The binder covered a patch of ferredoxin where a short helical stretch of leucine and proline meets loops bearing further prolines, small side chains and several acidic groups. The binder was a nanobody (VHH), and residues are numbered sequentially along each chain, not by an antibody scheme. All structures and outcomes here were computed, and none was measured in an experiment.

Target sequence: MQQEAGVDGEALEVWIDQDLCTGDGICAQYAPEVFELDIDGLAYVKSADDELLQDKGATTPVPLPLLTDVVDSAKECPGECIHVRRISDKVELFGPDAE

Starting design: QVQLVESGGGLVQPGGSLRLSCAASGFSFEDASNLALGWFRQAPGQGLEAVAAILVSKNKIYYADSVKGRFTISRDNSKNTLYLQMNSLRAEDTAVYYCAAQRYFKGEDYYSEIYWGQGTLVTVSS

Co-folded model of the target and the binder:
């Protein structure tokens, strides 16, 4: 039985495909420490220093305690625009490209 | 070398209280700007569950819904120690509790290090 990613202690990162983002703000409701809507109405990730990363597809490390909230945001994202992957090998564990 | 050492586990009756401690060495809570500290637990046959955490640089505290109002995470920077006060314990709180610290290092590629304690068993049973 497969457990949630990150249970083995591996570091994960998250990014958002802005081309698919619906701008509904659900991700920021689930994980406001990781996601924020910018003035263009699209969601972006925030750095560990709380800086909004406005480049398309920018990545940020997932704080381990927030893993469930980030994964839930990826599952509930209406545009399927949130990608969570392992930093070491870039394998997507949650999101539309996950196997 | 980073070490996390948990203590305070044991057998307690439902409705009782326990306080877990996690003494850290090899880094300082005061010097780590990109630090998350947390308590996780694993019950038999279950995956690892985040129980409570502090995002230190953001001064934000997280609790799992199942423990809100009953558990309190805190830290004492002068003792380099993380705490979990567990009140109103229930049978479903029975698990091995782990202390964890996550630090990350900026560079061209992000690198994150996650450190785990050995675990301390909490058994809630009459």
């Amino acid at each position: 039985m497969q457990q949630e990613a990150g249970v083995d202690g591996e570091a994960l990162e998250v990014w958002i495909d802005q081309d698919l983002c619906t701008g509904d703000g659900i991700c920021a409701q689930y994980a406001p420490e990781v996601f924020e809507l910018d003035i263009d109405g699209l969601a972006y990730v925030k750095s560990a220093d709380d800086e909004l990363l406005q480049d398309k597809g920018a990545t940020t490390p997932v704080p381990l305690p927030l893993l469930t909230d980030v994964v839930d945001s990826a599952k509930e994202c209406p545009g399927e625009c949130i990608h969570v992957r392992r930093i070491s090998d870039k394998v997507e564990l949650f999101g539309p490209d996950a196997e | 070398q980073v070490q996390l050492v948990e203590s305070g586990g044991g057998l307690v009756q439902p409705g009782g209280s326990l306080r877990l401690s996690c003494a850290a060495s090899g880094f300082s809570f005061e010097d780590a700007s990109n630090l998350a500290l947390g308590w996780f637990r694993q019950a038999p046959g279950q995956g690892l569950e985040a129980v409570a955490a502090i995002l230190v640089s953001k001064n934000k505290i997280y609790y799992a819904d199942s423990v809100k109002g009953r558990f309190t995470i805190s830290r004492d920077n002068s003792k380099n120690t993380l705490y979990l006060q567990m009140n109103s314990l229930r049978a479903e709180d029975t698990a091995v509790y782990y202390c964890a610290a996550q630090r990350y290092f900026k560079g061209e590629d992000y690198y994150s290090e996650i450190y785990w304690g050995q675990g301390t068993l909490v058994t809630v049973s009459s």

In the starting model, the target's helical Leu64, Pro65 and Leu66 lay against the nanobody's CDRs and its framework residues Phe40 and Trp116. CDR3 also reached across the target's Pro61 and Pro63, while binder lysines paired with the target's Glu33, Asp49 and Asp50.

## Round 1: L35Y

With L35Y in CDR1, the nanobody was predicted to bind far better, and this variant became the working design. Leucine had made no lasting contact. Tyrosine reached the target's Ala48, Pro61 and Pro63 and hydrogen-bonded to the Pro61 backbone, suggesting that its longer, polar-tipped side chain bridged a gap. Binder Lys58 also gained a hydrogen bond to the backbone of target Ser47.

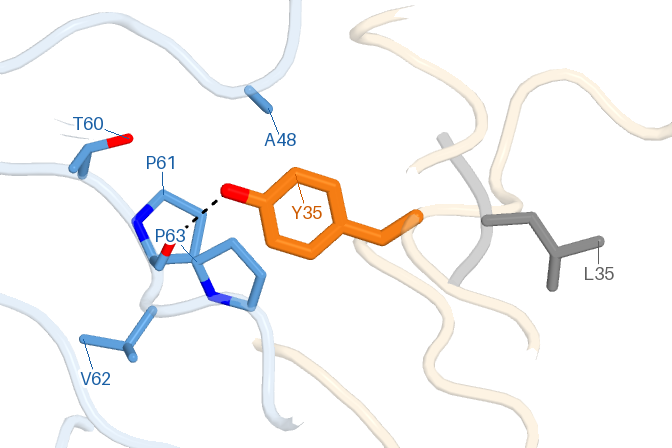
L35Y, with the old side chain in gray, the new one in orange, and target residues including Ala48, Pro61 and Pro63 in blue. Each close-up shows one of several predicted models, with close polar atoms joined by dashes; the discussion ignores those that don't recur across predictions.

## Round 2: A36T

The neighboring substitution A36T improved the modelled interface and was carried forward. Alanine and threonine both rested on target Pro65, which the larger threonine may have covered more snugly. Binder Asn34 regained a hydrogen bond to target Asp49, but binder Tyr35 let go of target Ala48 and Pro61, so the contacts gave no simple explanation.

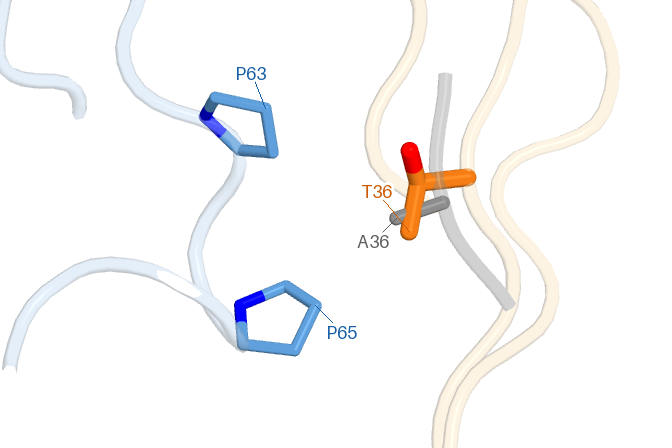
A36T beside the target's Pro63 and Pro65.

## Round 3: N34V+K58Y

N34V+K58Y was expected to hurt binding and was not kept. In CDR1, valine lost Asn34's contacts with target Ala48 and Asp49. In CDR2, tyrosine lay against target Glu33, Ala48 and Pro63, but gave up Lys58's salt bridge to Asp50 and its hydrogen bonds to the Glu33 and Ser47 backbones. The pose also shifted. Removing a positive charge from this acidic area was a plausible cost, though the round did not separate the substitutions.

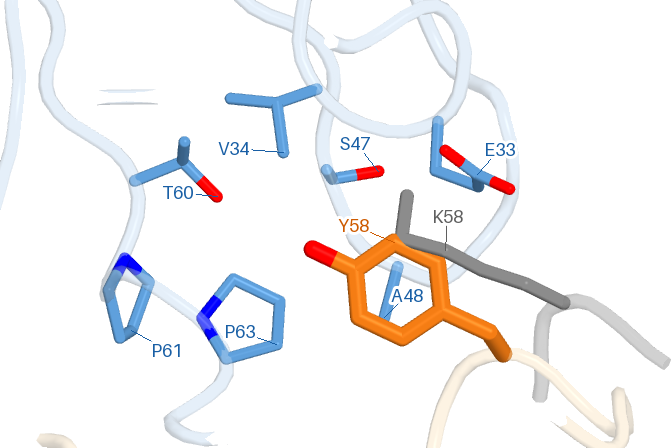
K58Y among target residues including Glu33, Ser47, Ala48 and Pro63.

## Round 4: S112M

The modelled interface deteriorated sharply with S112M in CDR3, and serine stayed. Serine had touched target Pro61, and methionine extended to Ala11 as well. However, the binder's Tyr110 came away from target Ser47 and Leu53, and its Tyr111 from target Ile87. The extra bulk probably displaced the surrounding loop.

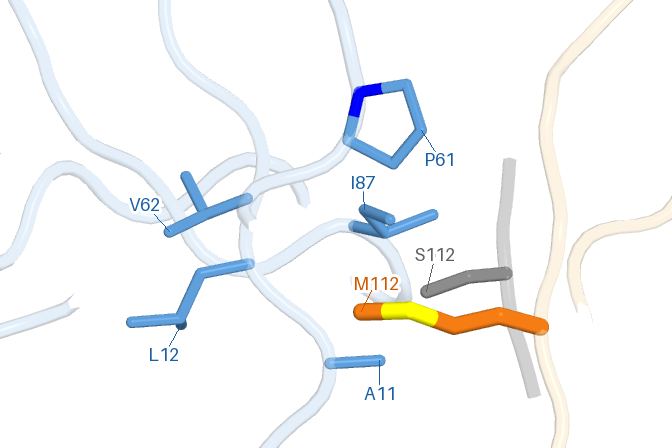
S112M with the target's Ala11, Pro61 and Ile87 nearby.

## Round 5: S112F

S112F was predicted to bind far worse than the working design and was dropped. The ring added target Ala11 to the existing Pro61 contact, but the nanobody moved on the surface, and binder Tyr104 lost its hold on that proline. A rigid aromatic group apparently could not fit without disturbing its neighbors.

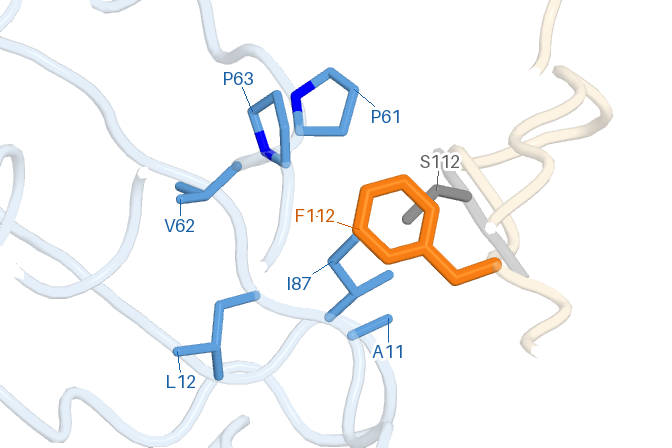
S112F near target residues Ala11, Pro61, Val62 and Pro63.

## Round 6: N34L

N34L made the modelled interface worse, so asparagine was retained. Like valine earlier, leucine found no stable partner, whereas Asn34 had touched target Ala48 and hydrogen-bonded to Asp49. An amide may suit this acidic edge better than a hydrocarbon, although packing also changed elsewhere, including the loss of binder Tyr62's contact with target Pro65.

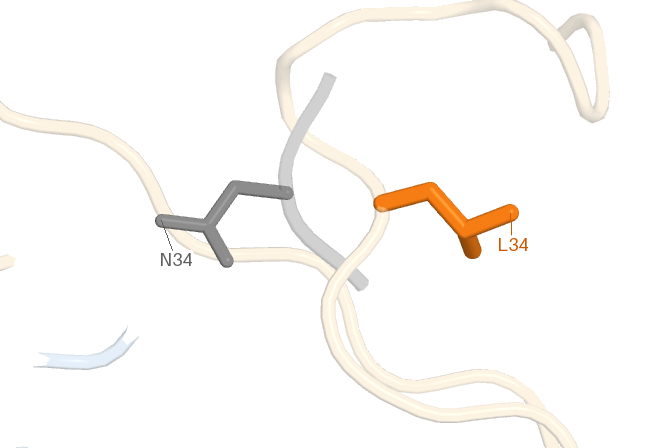
N34L, with the old binder superimposed on the new pose and no target residue near enough to be drawn.

## Round 7: Y104M+Y111L

The CDR3 pair Y104M+Y111L was expected to hurt binding greatly and was set aside. Methionine kept Tyr104's contacts with target Ala48 and Pro61 and added Pro63. Leucine only grazed target Pro61 and Ile87, where Tyr111 had rested against Ile87. Flat rings may have supported this loop better than aliphatic chains, but neither substitution could be blamed individually.

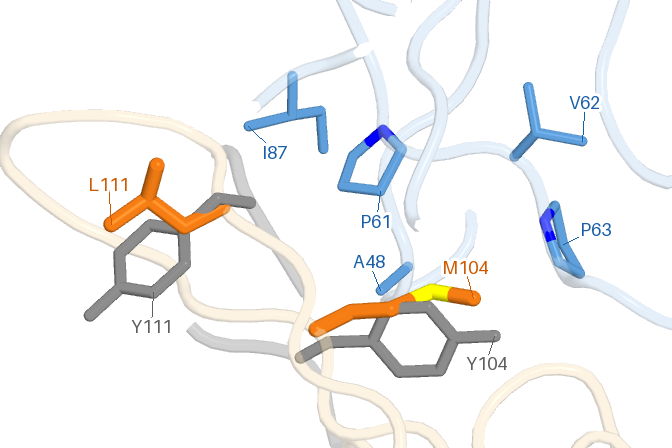
Y104M+Y111L with the target's Ala48, Pro61, Pro63 and Ile87.

## Round 8: S112A+I114Y

Predicted binding was worse with S112A+I114Y, and neither CDR3 substitution was adopted. Alanine preserved serine's contact with target Pro61, while tyrosine kept isoleucine's contacts with Ala11 and Leu64 and reached Ile87. The losses lay elsewhere, as binder Phe40 left target Pro65 and binder Tyr104 left target Pro61. Either the missing serine hydroxyl or the larger ring could have unsettled the packing.

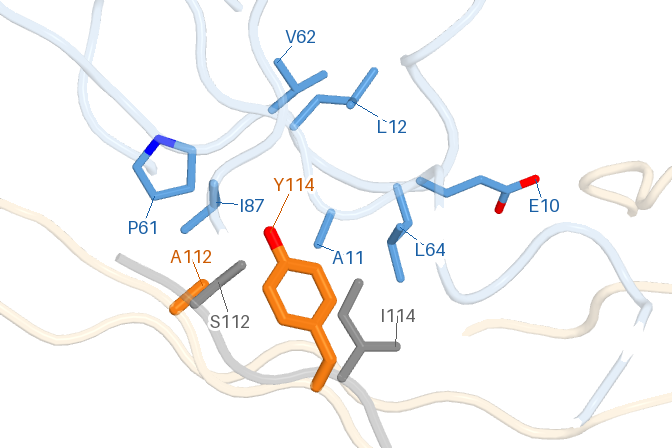
S112A+I114Y alongside target residues Ala11, Pro61, Leu64 and Ile87.

## Round 9: Y110R

Y110R in CDR3 left predicted binding about the same, and the working design stood. Tyrosine had spanned target Ser47, Leu53 and Pro61, of which arginine retained only Leu53. Target Asp49 exchanged its hydrogen bond with binder Asn34 for a salt bridge with binder Lys106, which may have offset the reduced packing.

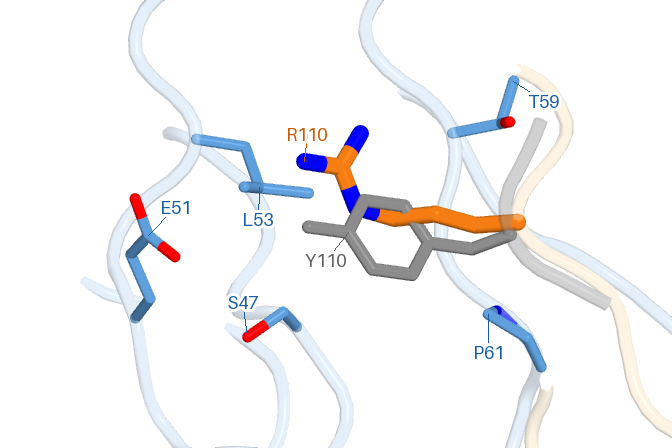
Y110R near the target's Ser47, Glu51, Leu53 and Pro61.

## Round 10: Q102W

With Q102W in CDR3, the nanobody was predicted to bind far worse, and glutamine remained. Gln102 had lain against target Pro63 and hydrogen-bonded to the backbone of Val62 and Leu64. The variant could not be placed reliably, so its contacts were unknown. Tryptophan is bulkier and lacks the amide's paired donor and acceptor, which probably made it a poor match for that backbone.

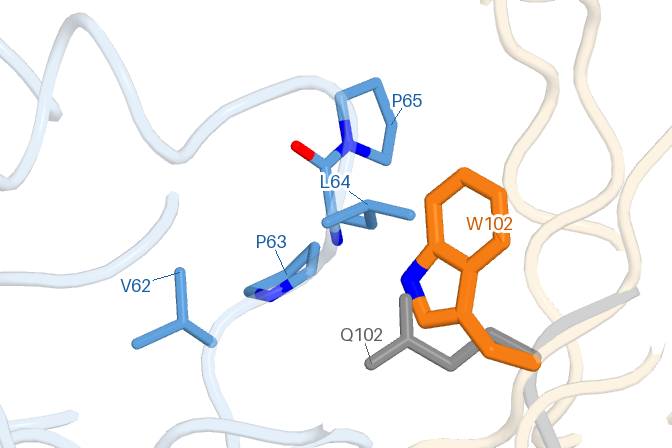
Q102W superimposed on the earlier design's pose, beside target Val62, Pro63, Leu64 and Pro65.

## Round 11: S57T+Y104L

S57T+Y104L caused a large deterioration in the modelled interface and was discarded. In CDR2, Ser57 had only brushed target Ala48 and Asp49, and threonine gained a hydrogen bond to the Ala48 backbone. In CDR3, leucine kept Tyr104's contact with target Pro61 but lost Ala48. Together with round 7, this hinted that the tyrosine mattered, without isolating its effect.

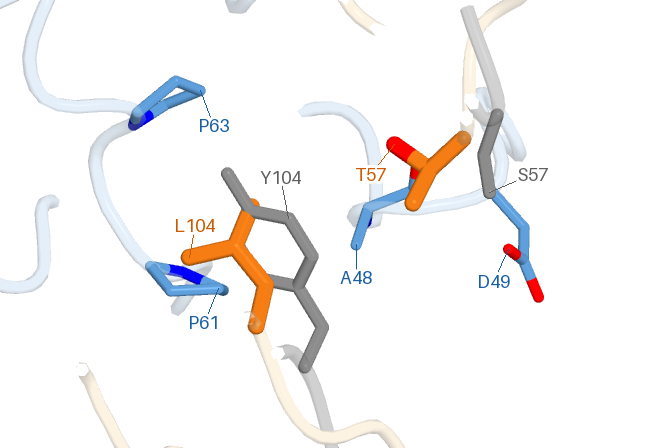
S57T+Y104L with target residues Ala48, Asp49, Pro61 and Pro63.

## Round 12: S112Y

S112Y was expected to hurt binding severely and was not carried forward. Beyond serine's contact with target Pro61, tyrosine reached Ala11 and hydrogen-bonded to the Val62 backbone. Yet the pose changed, and binder Tyr110 and Tyr111 lost the same contacts as with methionine. The added hydrogen bond seemingly could not make up for the crowding.

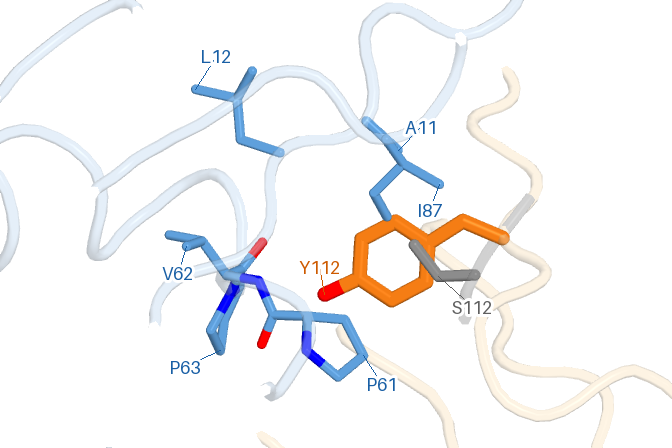
S112Y among the target's Ala11, Pro61, Val62 and Ile87.

## Round 13: Y110N

Y110N made no appreciable difference to predicted binding, so tyrosine stayed in the working design. Asparagine held on to target Pro61 but not Ser47 or Leu53, and binder Lys106 again replaced Asn34 as the partner of target Asp49. Position 110 thus appeared to tolerate quite different polar side chains.

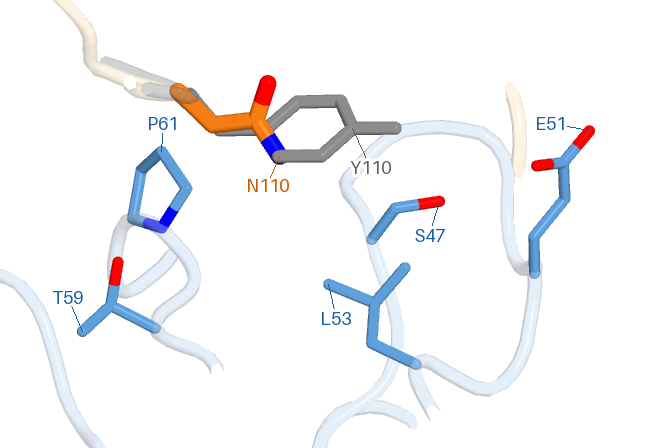
Y110N beside target residues Ser47, Leu53 and Pro61.

## Round 14: S112I

The modelled interface was far worse with S112I, which was rejected. Isoleucine touched target Ala11 in addition to Pro61, while binder Tyr110 again separated from target Ser47 and Leu53. Branched, flexible and aromatic replacements had now fared alike, pointing to size as the likely problem.

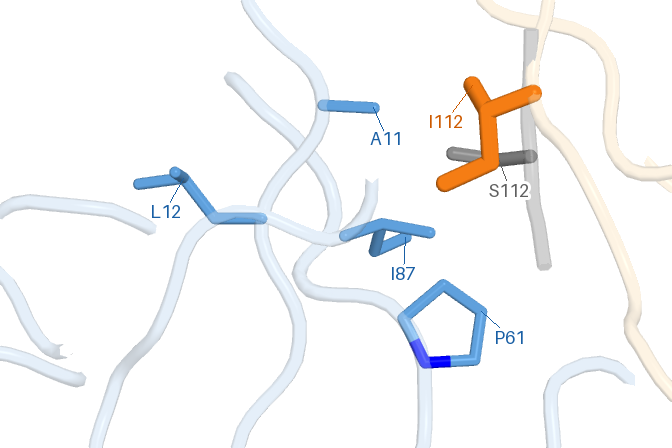
S112I with the target's Ala11, Leu12, Pro61 and Ile87.

## Round 15: K58S+Y104N

K58S+Y104N was predicted to bind far worse, and the working design was unchanged. Lys58 had linked CDR2 to target Glu33, Ser47 and Asp50, while Tyr104 had covered target Ala48 and Pro61. No dependable pose emerged for the variant. Its shorter side chains probably could not reach those partners, but their separate contributions remained unknown.

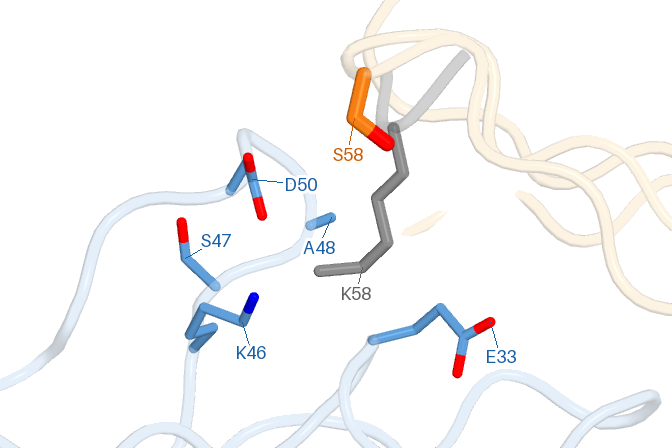
K58S near target residues Glu33, Ser47, Ala48 and Asp50.

## Round 16: L55I+Y110W

L55I+Y110W was expected to help binding, and both substitutions entered the working design. In CDR2, isoleucine kept leucine's contact with target Leu66 and traded Pro63 for Pro65. In CDR3, tryptophan retained target Ser47 and Pro61, gave up Leu53, and spread onto Ala48 and Asp49. Binder Lys60 gained a salt bridge to target Glu33, while binder Asn34 lost its bond to target Asp49. A closer fit on the helix, broader coverage of the loop, or both could explain the gain.

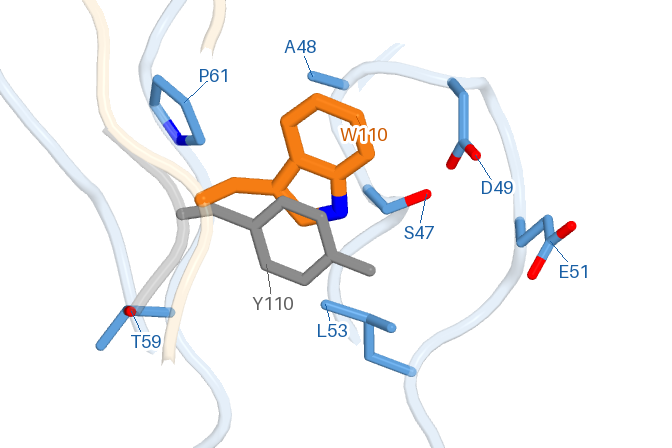
Y110W alongside the target's Ser47, Ala48, Asp49 and Pro61.

## Round 17: Q102F

Predicted binding became far worse with Q102F, and it was not kept. As with tryptophan, the variant had no trustworthy placement on the target. A phenyl ring cannot reproduce glutamine's hydrogen bonds to the backbone of target Val62 and Leu64, supporting the inference that these bonds anchored CDR3.

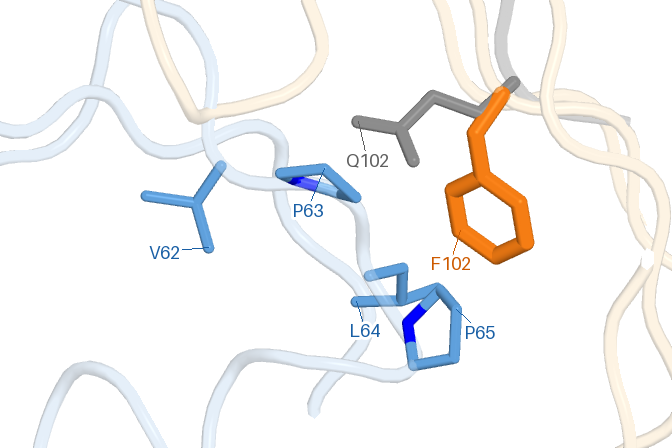
Q102F overlaid on the earlier design's pose, with target Val62, Pro63, Leu64 and Pro65.

## The resulting design

The best design overall came from round 16 and carried L35Y+A36T+L55I+Y110W. It was predicted to bind far better than the start, and its interface was modelled with confidence.

Final sequence: QVQLVESGGGLVQPGGSLRLSCAASGFSFEDASNYTLGWFRQAPGQGLEAVAAIIVSKNKIYYADSVKGRFTISRDNSKNTLYLQMNSLRAEDTAVYYCAAQRYFKGEDWYSEIYWGQGTLVTVSS

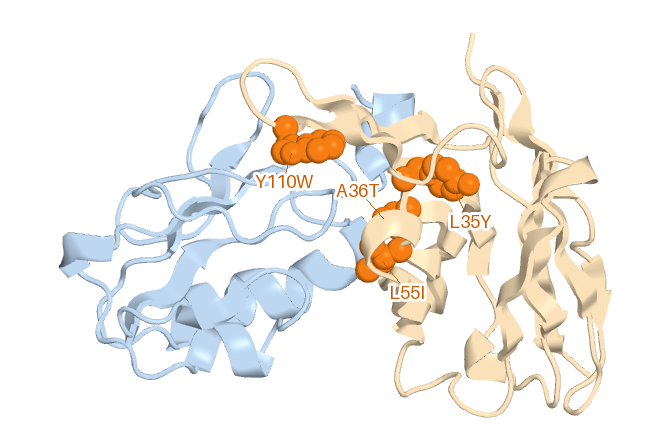
The whole final complex, with the target in pale blue, the binder in pale orange, and side chains that differ from the start as orange spheres.

## What the predictions favored

The predictions favored a largely nonpolar cradle for the target's Leu64, Pro65 and Leu66, formed by binder Thr36, Phe40, Ala50, Ala53, Ile55, Tyr62, Ile114 and Trp116. Beside it, they favored glutamine at binder position 102, whose amide met the backbone of target Val62 and Leu64.

Over the target's Ala48 and Pro61, the preferred design placed aromatic side chains, Tyr104 and Trp110, while its Lys58 and Lys60 answered the charges of target Asp50 and Glu33. Support for Ile55, Lys58, Tyr104 and Trp110 came from paired substitutions, and Lys60 was never varied. Binder position 110 also accepted arginine or asparagine in place of tyrosine. Tyrosine at binder position 35 gave the largest predicted gain, although its initial contacts did not persist in the final model.

The predictions argued against aromatic rings at binder position 102, large side chains in place of Ser112 and, less strongly, aliphatic replacements for Asn34, even though that residue's hydrogen bond was dispensable. They favored keeping position 112 small, since every bulky replacement gained a contact of its own while the modelled interface as a whole deteriorated.